How can a small helical protein grip a surface where exposed hydrocarbon lies among charged side chains? The site on this target, a metal-dependent transcriptional regulator from Lachnospiraceae, mixes leucines, an isoleucine and a tyrosine with lysines, arginines and aspartates. Covering nonpolar groups is generally favorable, but taking water away from a charge has a cost.

Target sequence: MELGQSLEDYLEAVYRLSQKQDVRNIDIALLLGRSKPSVSVAVKELIEKGYAKKDSRGTIILTEKGRKMAENIYNRHLYYTKLLIAAGVDQKRAEYEGCRMEHILSDDSHEKLKKFIGSI

Starting minibinder, 74 residues: GPRTRAELEREKRRLDGLVAESEGRNARARRRVERTLGNSPENKRAEAVLKRLMAELKRLYEALFDVEEELANQ

A model of the two together, with the target as the first chain:
């Protein structure tokens, strides 16, 4: 399991799915296009790190720590996606590239860049 | 009637194979969508293929989940 980008993708996936359904490993696999074994490993890591837990039915539920982290990640994805769209990038490409930009930048760099852009 | 453990284990092995193959096709279809990003007929065709393959994989995942759940209750 890669730290950072891969784990963040899974955490965000659980967050987005949980807004509209009970979340199972197969739902995550379908959303992310990742294999069932890879999802199982990632979900175990999320649980070990305190970001998620499973109920008695196997439904994946975010902890408060997990929800706050996932919201931050998702909001950063949205920020870069909207920025790219405003710059004229096709929406599908902007969504793909916005996700990748989030993973490249540290939290500190993101906040400084966002502040700079908002001043111009 | 309820399926025996042996029947379930055979079905699980069969479904595991089908899932692995479908996951491979899905991965390739996703890469095609990513390579064709944009507002074009090529991208629309790639997305349609991916959508069809995702529906197939979903059905296989649900079938596998059902078999695994039944095995856990043995």
């Amino acid at each position: 399991m890669e730290l950072g980008q891969s784990l963040e993708d899974y955490l965000e996936a659980v967050y987005r799915l949980s807004q509209k359904q009970d979340v199972r490993n197969i739902d995550i696999a379908l959303l992310l296009g990742r294999s069932k074994p890879s999802v199982s490993v990632a979900v175990k890591e999320l649980i070990e790190k305190g970001y998620a837990k499973k109920d008695s039915r196997g439904t994946i539920i975010l902890t408060e720590k997990g929800r706050k982290m996932a919201e931050n990640i998702y909001n950063r994805h949205l920020y870069y996606t909207k920025l790219l769209i405003a710059a004229g990038v096709d929406q599908k490409r902007a969504e793909y590239e916005g996700c990748r930009m989030e993973h490249i930048l540290s939290d500190d760099s993101h906040e400084k860049l966002k502040k700079f852009i908002g001043s111009i | 009637g309820p399926r025996t453990r042996a029947e379930l284990e055979r079905e699980k092995r069969r479904l595991d194979g089908l899932v692995a193959e479908s996951e491979g096709r899905n991965a390739r279809a996703r890469r095609r969508v990513e390579r064709t990003l944009g507002n074009s007929p090529e991208n629309k065709r790639a997305e349609a293929v991916l959508k069809r393959l995702m529906a197939e994989l979903k059905r296989l995942y649900e079938a596998l989940f059902d078999v695994e759940e039944e095995l856990a209750n043995q």

The structures and binding effects described here may be plausible, but all are computed and none is measured.

In the starting model, the binder's first helix lies along the target's G33, S35 and K36 and reaches its L30 and Y96. The loop that follows rests on target K92, R93 and Y96. The second helix runs from target K92 across L30, A29 and I26 to R24 and K36. Every substitution is in the binder, and each mutant is compared with the parent, meaning the best design so far.

## Mutant 1

What happens with E34->R in the first helix and K58->R in the second?

Prediction: Predicted affinity increases. Binder position 34 rests against target Y96 before and after. Binder R58, like the lysine, touches target L30 and lies near the positive R24, but it adds a salt bridge to target D27. That bridge may explain the gain, although neither substitution is tested alone. Both are carried forward.

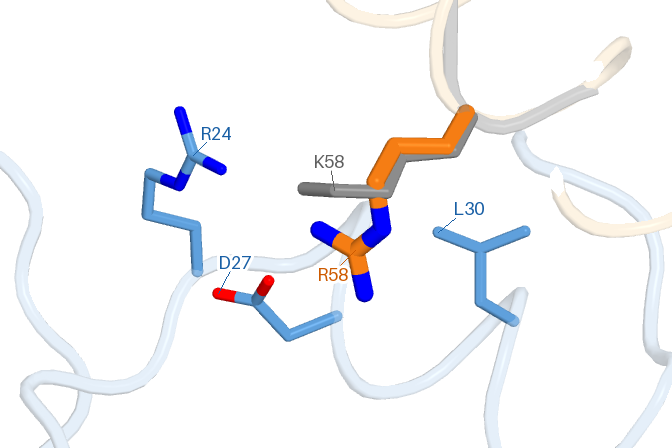
K58->R beside target R24, D27 and L30, with the old side chain gray, the new one orange and target residues blue. In every panel, a dashed line is a polar contact in that particular model; the text follows the consensus of the predictions, so the two can differ.

## Mutant 2

How does the parent respond to R30->E in the first helix and R58->Y in the second?

Prediction: Predicted binding is greatly reduced, and no reliable bound arrangement emerges. In the parent, R30 hydrogen-bonds to the backbone of target L30 and lies against target G33, while R58 pairs with target D27. Glutamate cannot donate that hydrogen bond and tyrosine has no positive charge, so either could be responsible.

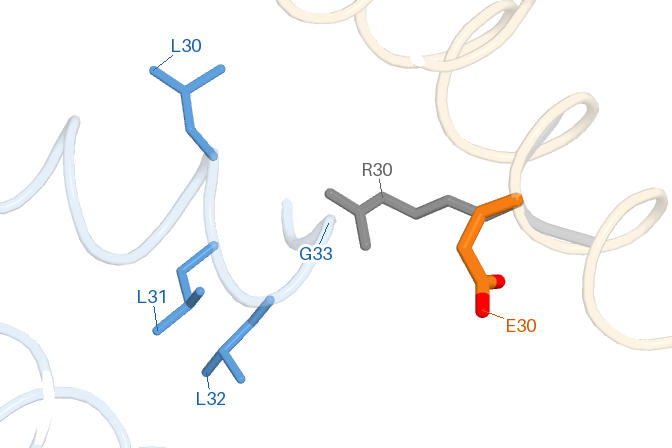
R30->E, overlaid on the parent's pose, with target L30, L31, L32 and G33.

## Mutant 3

What follows from R34->K in the first helix with E62->V in the second?

Prediction: The pair is predicted to impair binding severely. Binder K34 stays against target Y96 and even adds a hydrogen bond to it. Binder V62, however, loses the glutamate's salt bridge to target R24 and only grazes I26. Binder E23 also loses its hydrogen bond to the backbone of target K36. These losses plausibly outweigh the new bond.

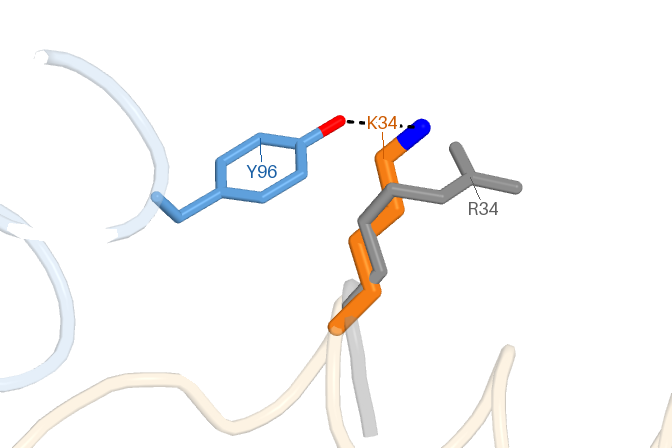
R34->K beside target Y96.

## Mutant 4

What is the effect of E23->Y in the first helix and L37->D in the loop?

Prediction: Predicted affinity decreases sharply, leaving the binder's placement uncertain. The parent's E23 touches target S35 and bonds to the K36 backbone, while its L37 nestles against target K92, R93 and Y96. Aspartate probably suits that ring and those hydrocarbon stems poorly, though the bulky tyrosine may also contribute.

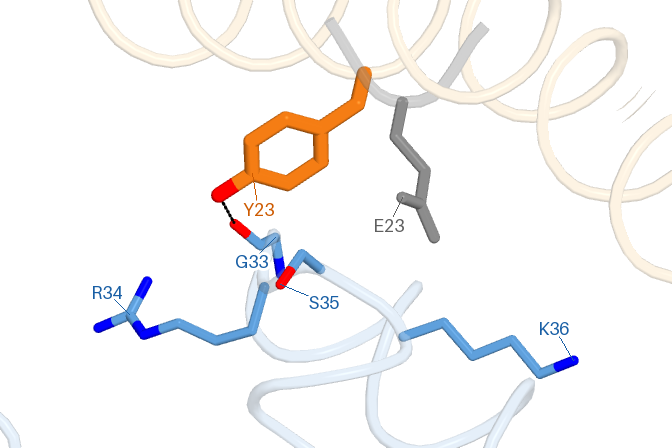
E23->Y with target G33, R34, S35 and K36.

## Mutant 5

How do R34->H and N43->M, on either side of the loop, affect binding?

Prediction: Predicted binding is much reduced, with no dependable model of the complex. Histidine has less reach than the arginine lying on target Y96, and methionine cannot reproduce the asparagine's hydrogen bond to target K92. The two effects cannot be separated here.

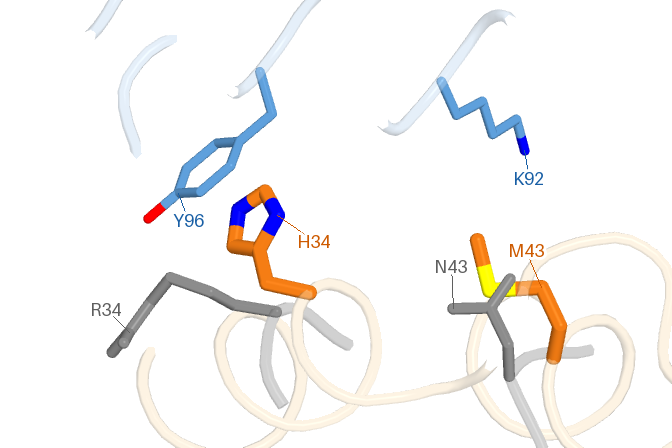
R34->H and N43->M with target K92 and Y96.

## Mutant 6

What does E68->L, late in the second helix, do alone?

Prediction: It is predicted to impair binding strongly, and the binder finds no well-defined position. The parent's E68 forms a salt bridge with target K36. Leucine cannot pair with that charge, which suggests that the lysine needs an acidic partner.

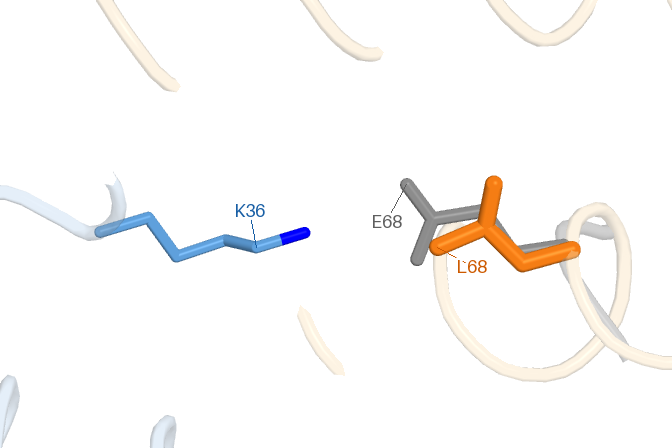
E68->L, overlaid on the parent's pose, beside target K36.

## Mutant 7

What if R30->E, in the first helix, is the only substitution?

Prediction: Predicted affinity decreases steeply, and the complex cannot be modelled with confidence. This substitution is therefore damaging even without R58->Y. A likely reason is that arginine donates a hydrogen bond to the backbone carbonyl of target L30, whereas glutamate confronts that oxygen with a negative charge.

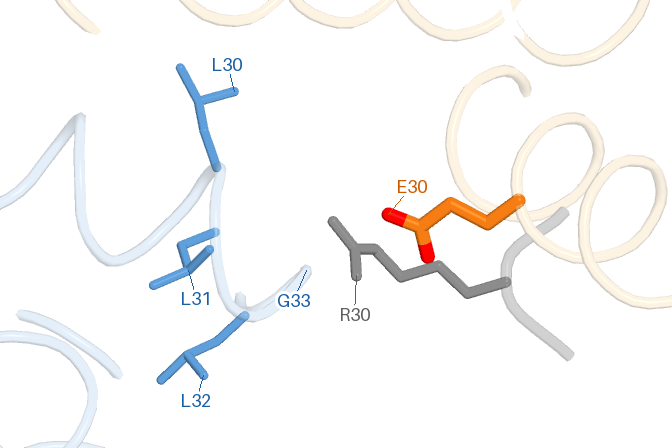
R30->E with target L30, L31, L32 and G33.

## Mutant 8

How does L37->A in the loop fare with R58->K in the second helix?

Prediction: Predicted binding is greatly reduced, and no clear binding mode remains. Alanine is probably too small to replace leucine against target K92, R93 and Y96. Lysine restores the starting residue at binder position 58, which lacked the bridge to target D27. Both changes may matter.

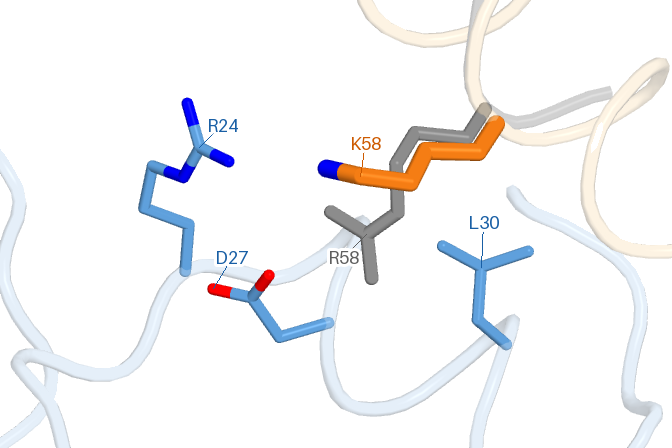
R58->K with target R24, D27 and L30.

## Mutant 9

What comes of E62->N in the second helix?

Prediction: Predicted affinity decreases by a wide margin, with no trustworthy placement of the binder. The parent's E62 pairs with target R24 and leans on target I26. Asparagine is both neutral and shorter, so the loss could reflect charge, reach or both.

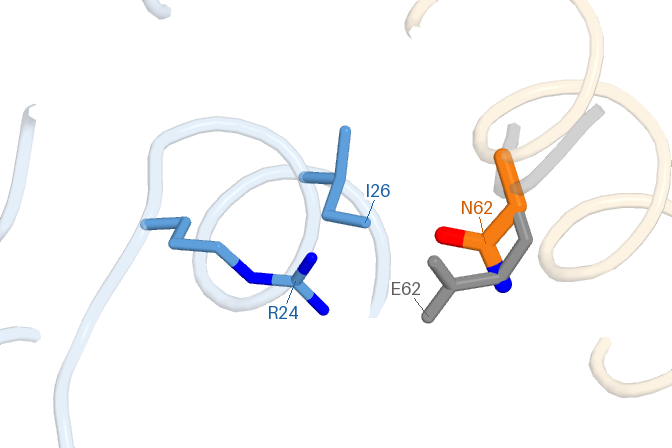
E62->N beside target R24 and I26.

## Mutant 10

And what of E62->Q with E68->Y, both in the second helix?

Prediction: Together they are predicted to impair binding severely, and the bound arrangement is unresolved. Glutamine preserves glutamate's length, but the mutant removes the charges that pair with target R24 and K36. This fits a need for acids along this stretch, without isolating either position.

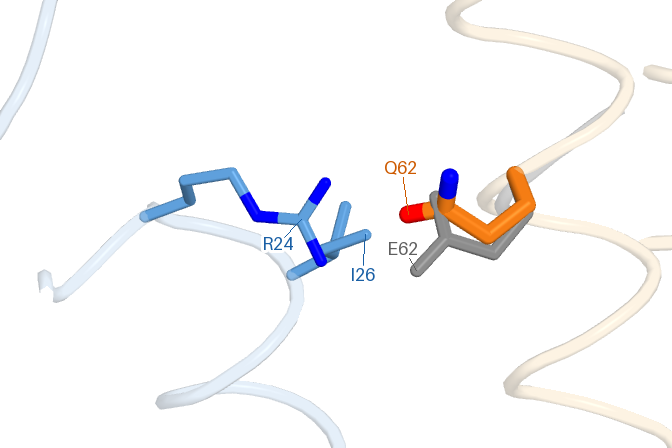
E62->Q, overlaid on the parent's pose, with target R24 and I26.

## Mutant 11

How does F65->D in the second helix change binding?

Prediction: Predicted binding is improved. The phenylalanine only brushes target R24, whereas the aspartate forms a salt bridge with target K36. A large nonpolar ring that apparently does little in these basic surroundings gives way to a complementary charge. D65 joins R34 and R58 in the parent.

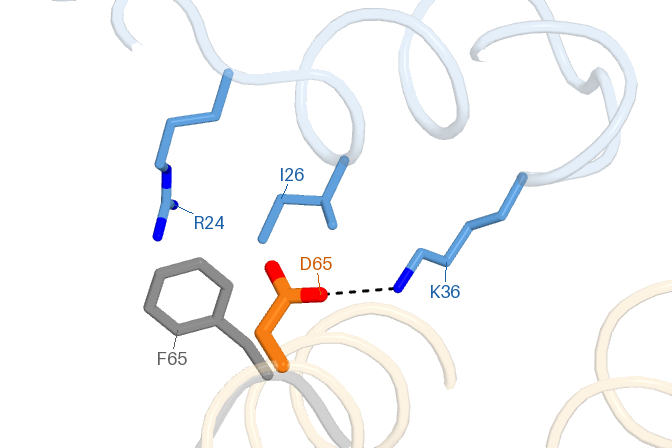
F65->D with target R24, I26 and K36.

## Mutant 12

What results from E23->D in the first helix and L37->Y in the loop?

Prediction: Predicted affinity decreases sharply. Binder Y37 keeps the leucine's contacts with target R93 and Y96 and adds K92, but the shorter binder D23 hardly reaches target S35. Farther away, binder Y61 leaves target L30, and binder E62 loses its bridge to target R24. The pair may shift the whole binder, sacrificing distant contacts.

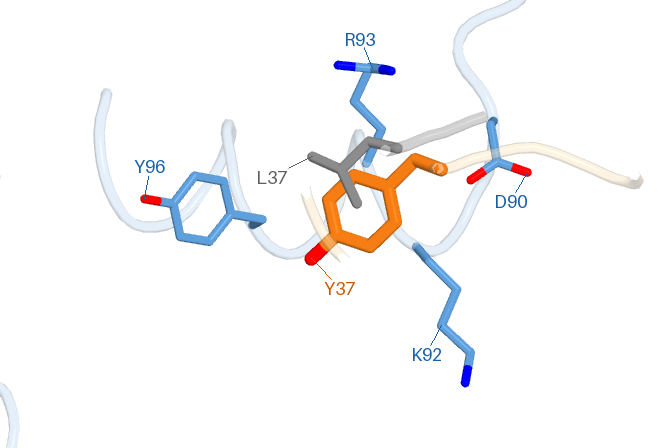
L37->Y with target D90, K92, R93 and Y96.

## Mutant 13

What if E23->D is instead paired with R34->V, also in the first helix?

Prediction: Predicted binding is reduced. Valine still touches target Y96, but binder D23 no longer holds target S35. Binder Y61 loses contact with target A29, and the bridge from binder E62 to target R24 again disappears. E23->D is common to both mutants, which makes it a suspect without establishing it as the cause.

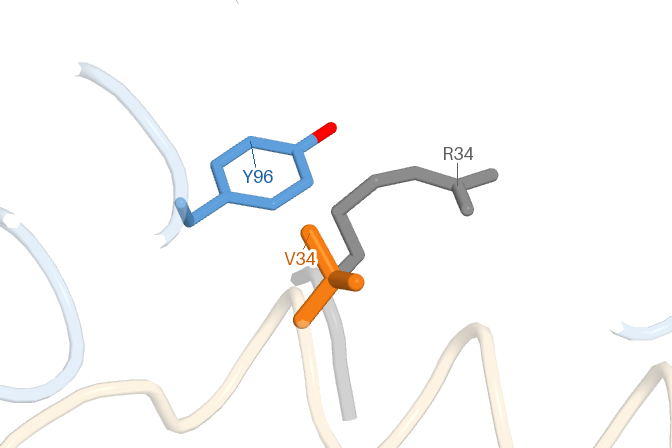
R34->V beside target Y96.

## Mutant 14

How do R30->N and R58->K, one in each helix, compare with the parent?

Prediction: They are predicted to impair binding greatly, and no convincing complex forms. Asparagine can donate hydrogen bonds but may not reach the backbone of target L30. Lysine keeps its charge but lacks the broad, forked group with which arginine meets target D27. Either shortfall could contribute.

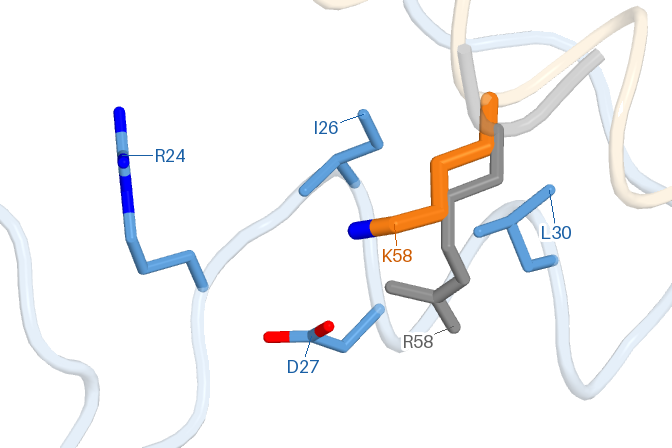
R58->K with target R24, I26, D27 and L30.

## Mutant 15

What happens with V19->I in the first helix and L64->D in the second?

Prediction: The pair is predicted to improve binding. Where the leucine merely skims target K36, binder D64 makes a salt bridge alongside that of D65. Binder position 19 has no lasting target contact before or after, and binder E23 loses its contact with target S35. The new bridge offers an explanation, but an indirect effect of isoleucine cannot be excluded. Both substitutions enter the parent.

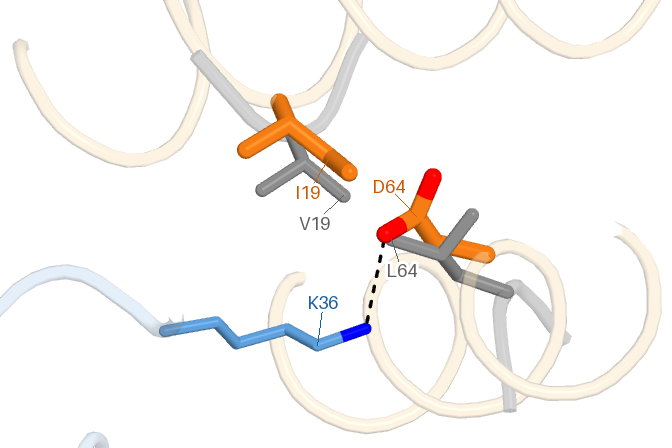
L64->D and V19->I, shown with target K36.

## Mutant 16

What is the effect of Y61->W in the second helix?

Prediction: Predicted affinity decreases greatly. Tryptophan retains the tyrosine's contacts with target I26, L30 and K36 and adds A29, so the local contacts do not explain the result. Binder R30 does lose a hydrogen bond that the parent makes to the backbone of target L31, perhaps because the larger ring changes how the binder sits.

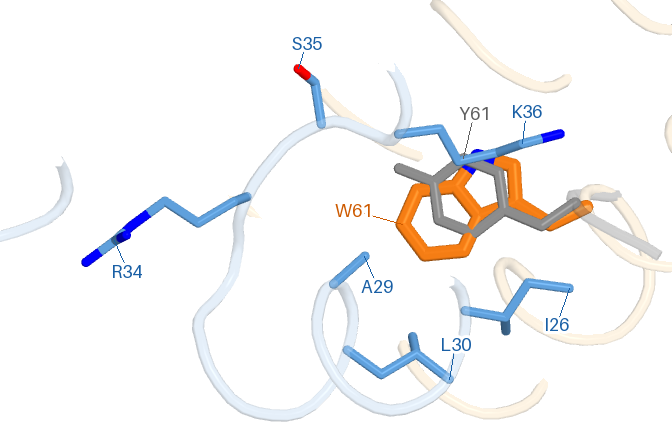
Y61->W with target I26, A29, L30, R34, S35 and K36.

## Mutant 17

How does the parent respond to R30->Q and R34->A, a turn apart in the first helix?

Prediction: Predicted binding is strongly reduced. Glutamine loses the arginine's hydrogen bonds to the backbone of target L30 and L31, making only glancing contact with L30, L32 and G33. Alanine falls short of target Y96. Binder E23 regains contact with target S35, apparently too little to compensate.

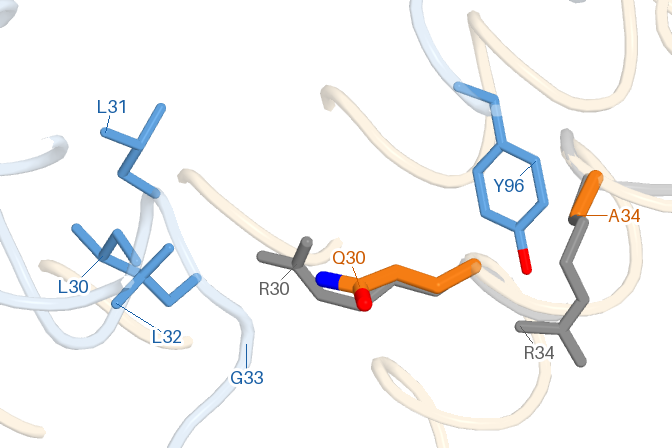
R30->Q and R34->A with target L30, L31, L32, G33 and Y96.

## Mutant 18

What follows from D64->A and D65->T, neighbors in the second helix?

Prediction: Predicted affinity decreases. Neither residue can replace an aspartate's salt bridge to target K36. Alanine makes no consistent contact, and threonine only grazes target I26 and K36. Binder M54 also comes away from target L30. The result supports the value of negative charge at these positions.

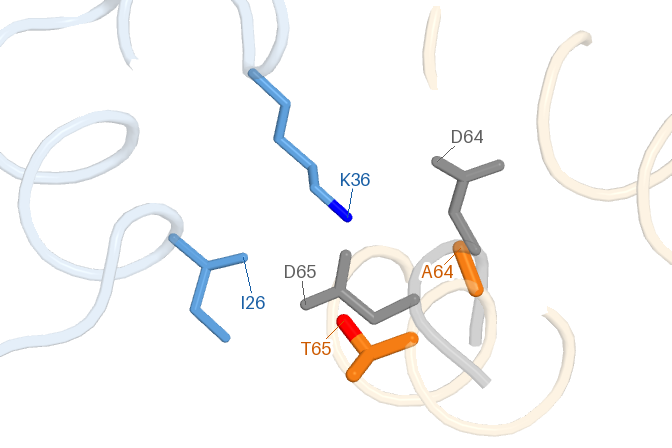
D64->A and D65->T with target I26 and K36.

## Mutant 19

What does Y61->D do in the second helix?

Prediction: It is predicted to impair binding severely, leaving no reliable bound structure. The parent's tyrosine spreads across target I26, L30 and K36. Although aspartate complements the lysine's charge, it probably cannot replace a ring that covers nonpolar surface.

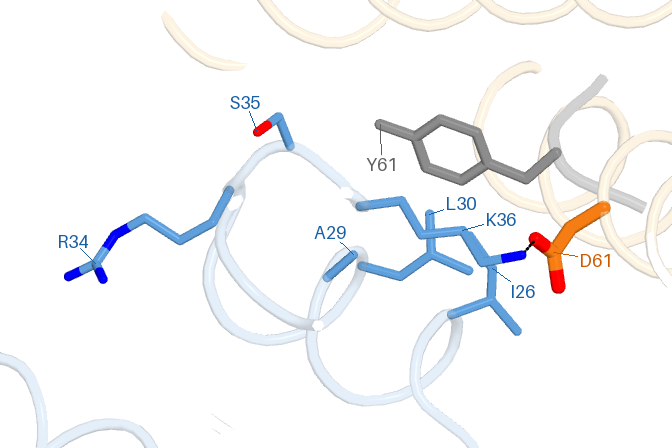
Y61->D with target I26, A29, L30, R34, S35 and K36.

## What this target wants

The best design is mutant 15, carrying V19->I, E34->R, K58->R, L64->D and F65->D. Its predicted binding is greatly improved over the start, and its interface is modelled with confidence.

Final sequence: GPRTRAELEREKRRLDGLIAESEGRNARARRRVRRTLGNSPENKRAEAVLKRLMAELRRLYEADDDVEEELANQ

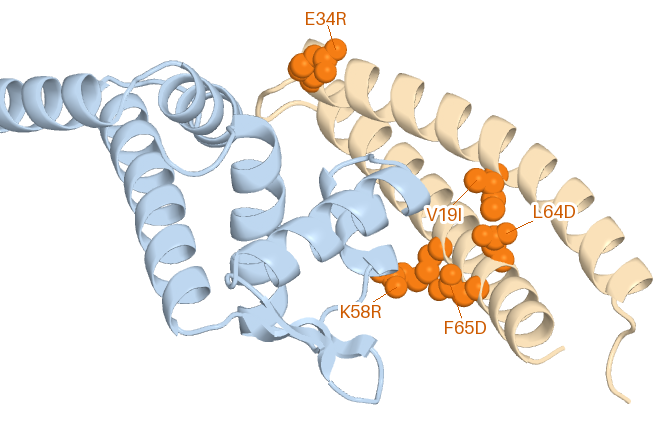
The final complex, with the target pale blue, the binder pale orange and side chains that differ from the start as orange spheres.

The predictions favor a nonpolar center bordered by matched charges. At the center, binder M54, L57 and Y61 cover target L30, and Y61 extends to target I26 and K36. Around it, they favor arginine at binder position 58 for target D27, glutamate at 62 for target R24, and aspartates at 64 and 65 for target K36. Binder E68 matters before those aspartates arrive, although its bridge is absent from the final model.

Elsewhere, the models favor arginine at binder position 30, a long hydrogen-bond donor for the backbone of target L30 and L31. Binder R34 and L37 lie against target Y96, while binder N43 and E47 supply polar partners for target K92. These last preferences are less certain, because positions 34, 37 and 43 change only in pairs and 47 is never varied.

The predictions argue against removing the acids that face target R24 and K36, shortening or reversing the charge of binder R30, and replacing binder Y61 with either a larger ring or a small acid. Added negative charge is favored where a side chain makes little contact and can reach target K36, provided the nonpolar center stays covered.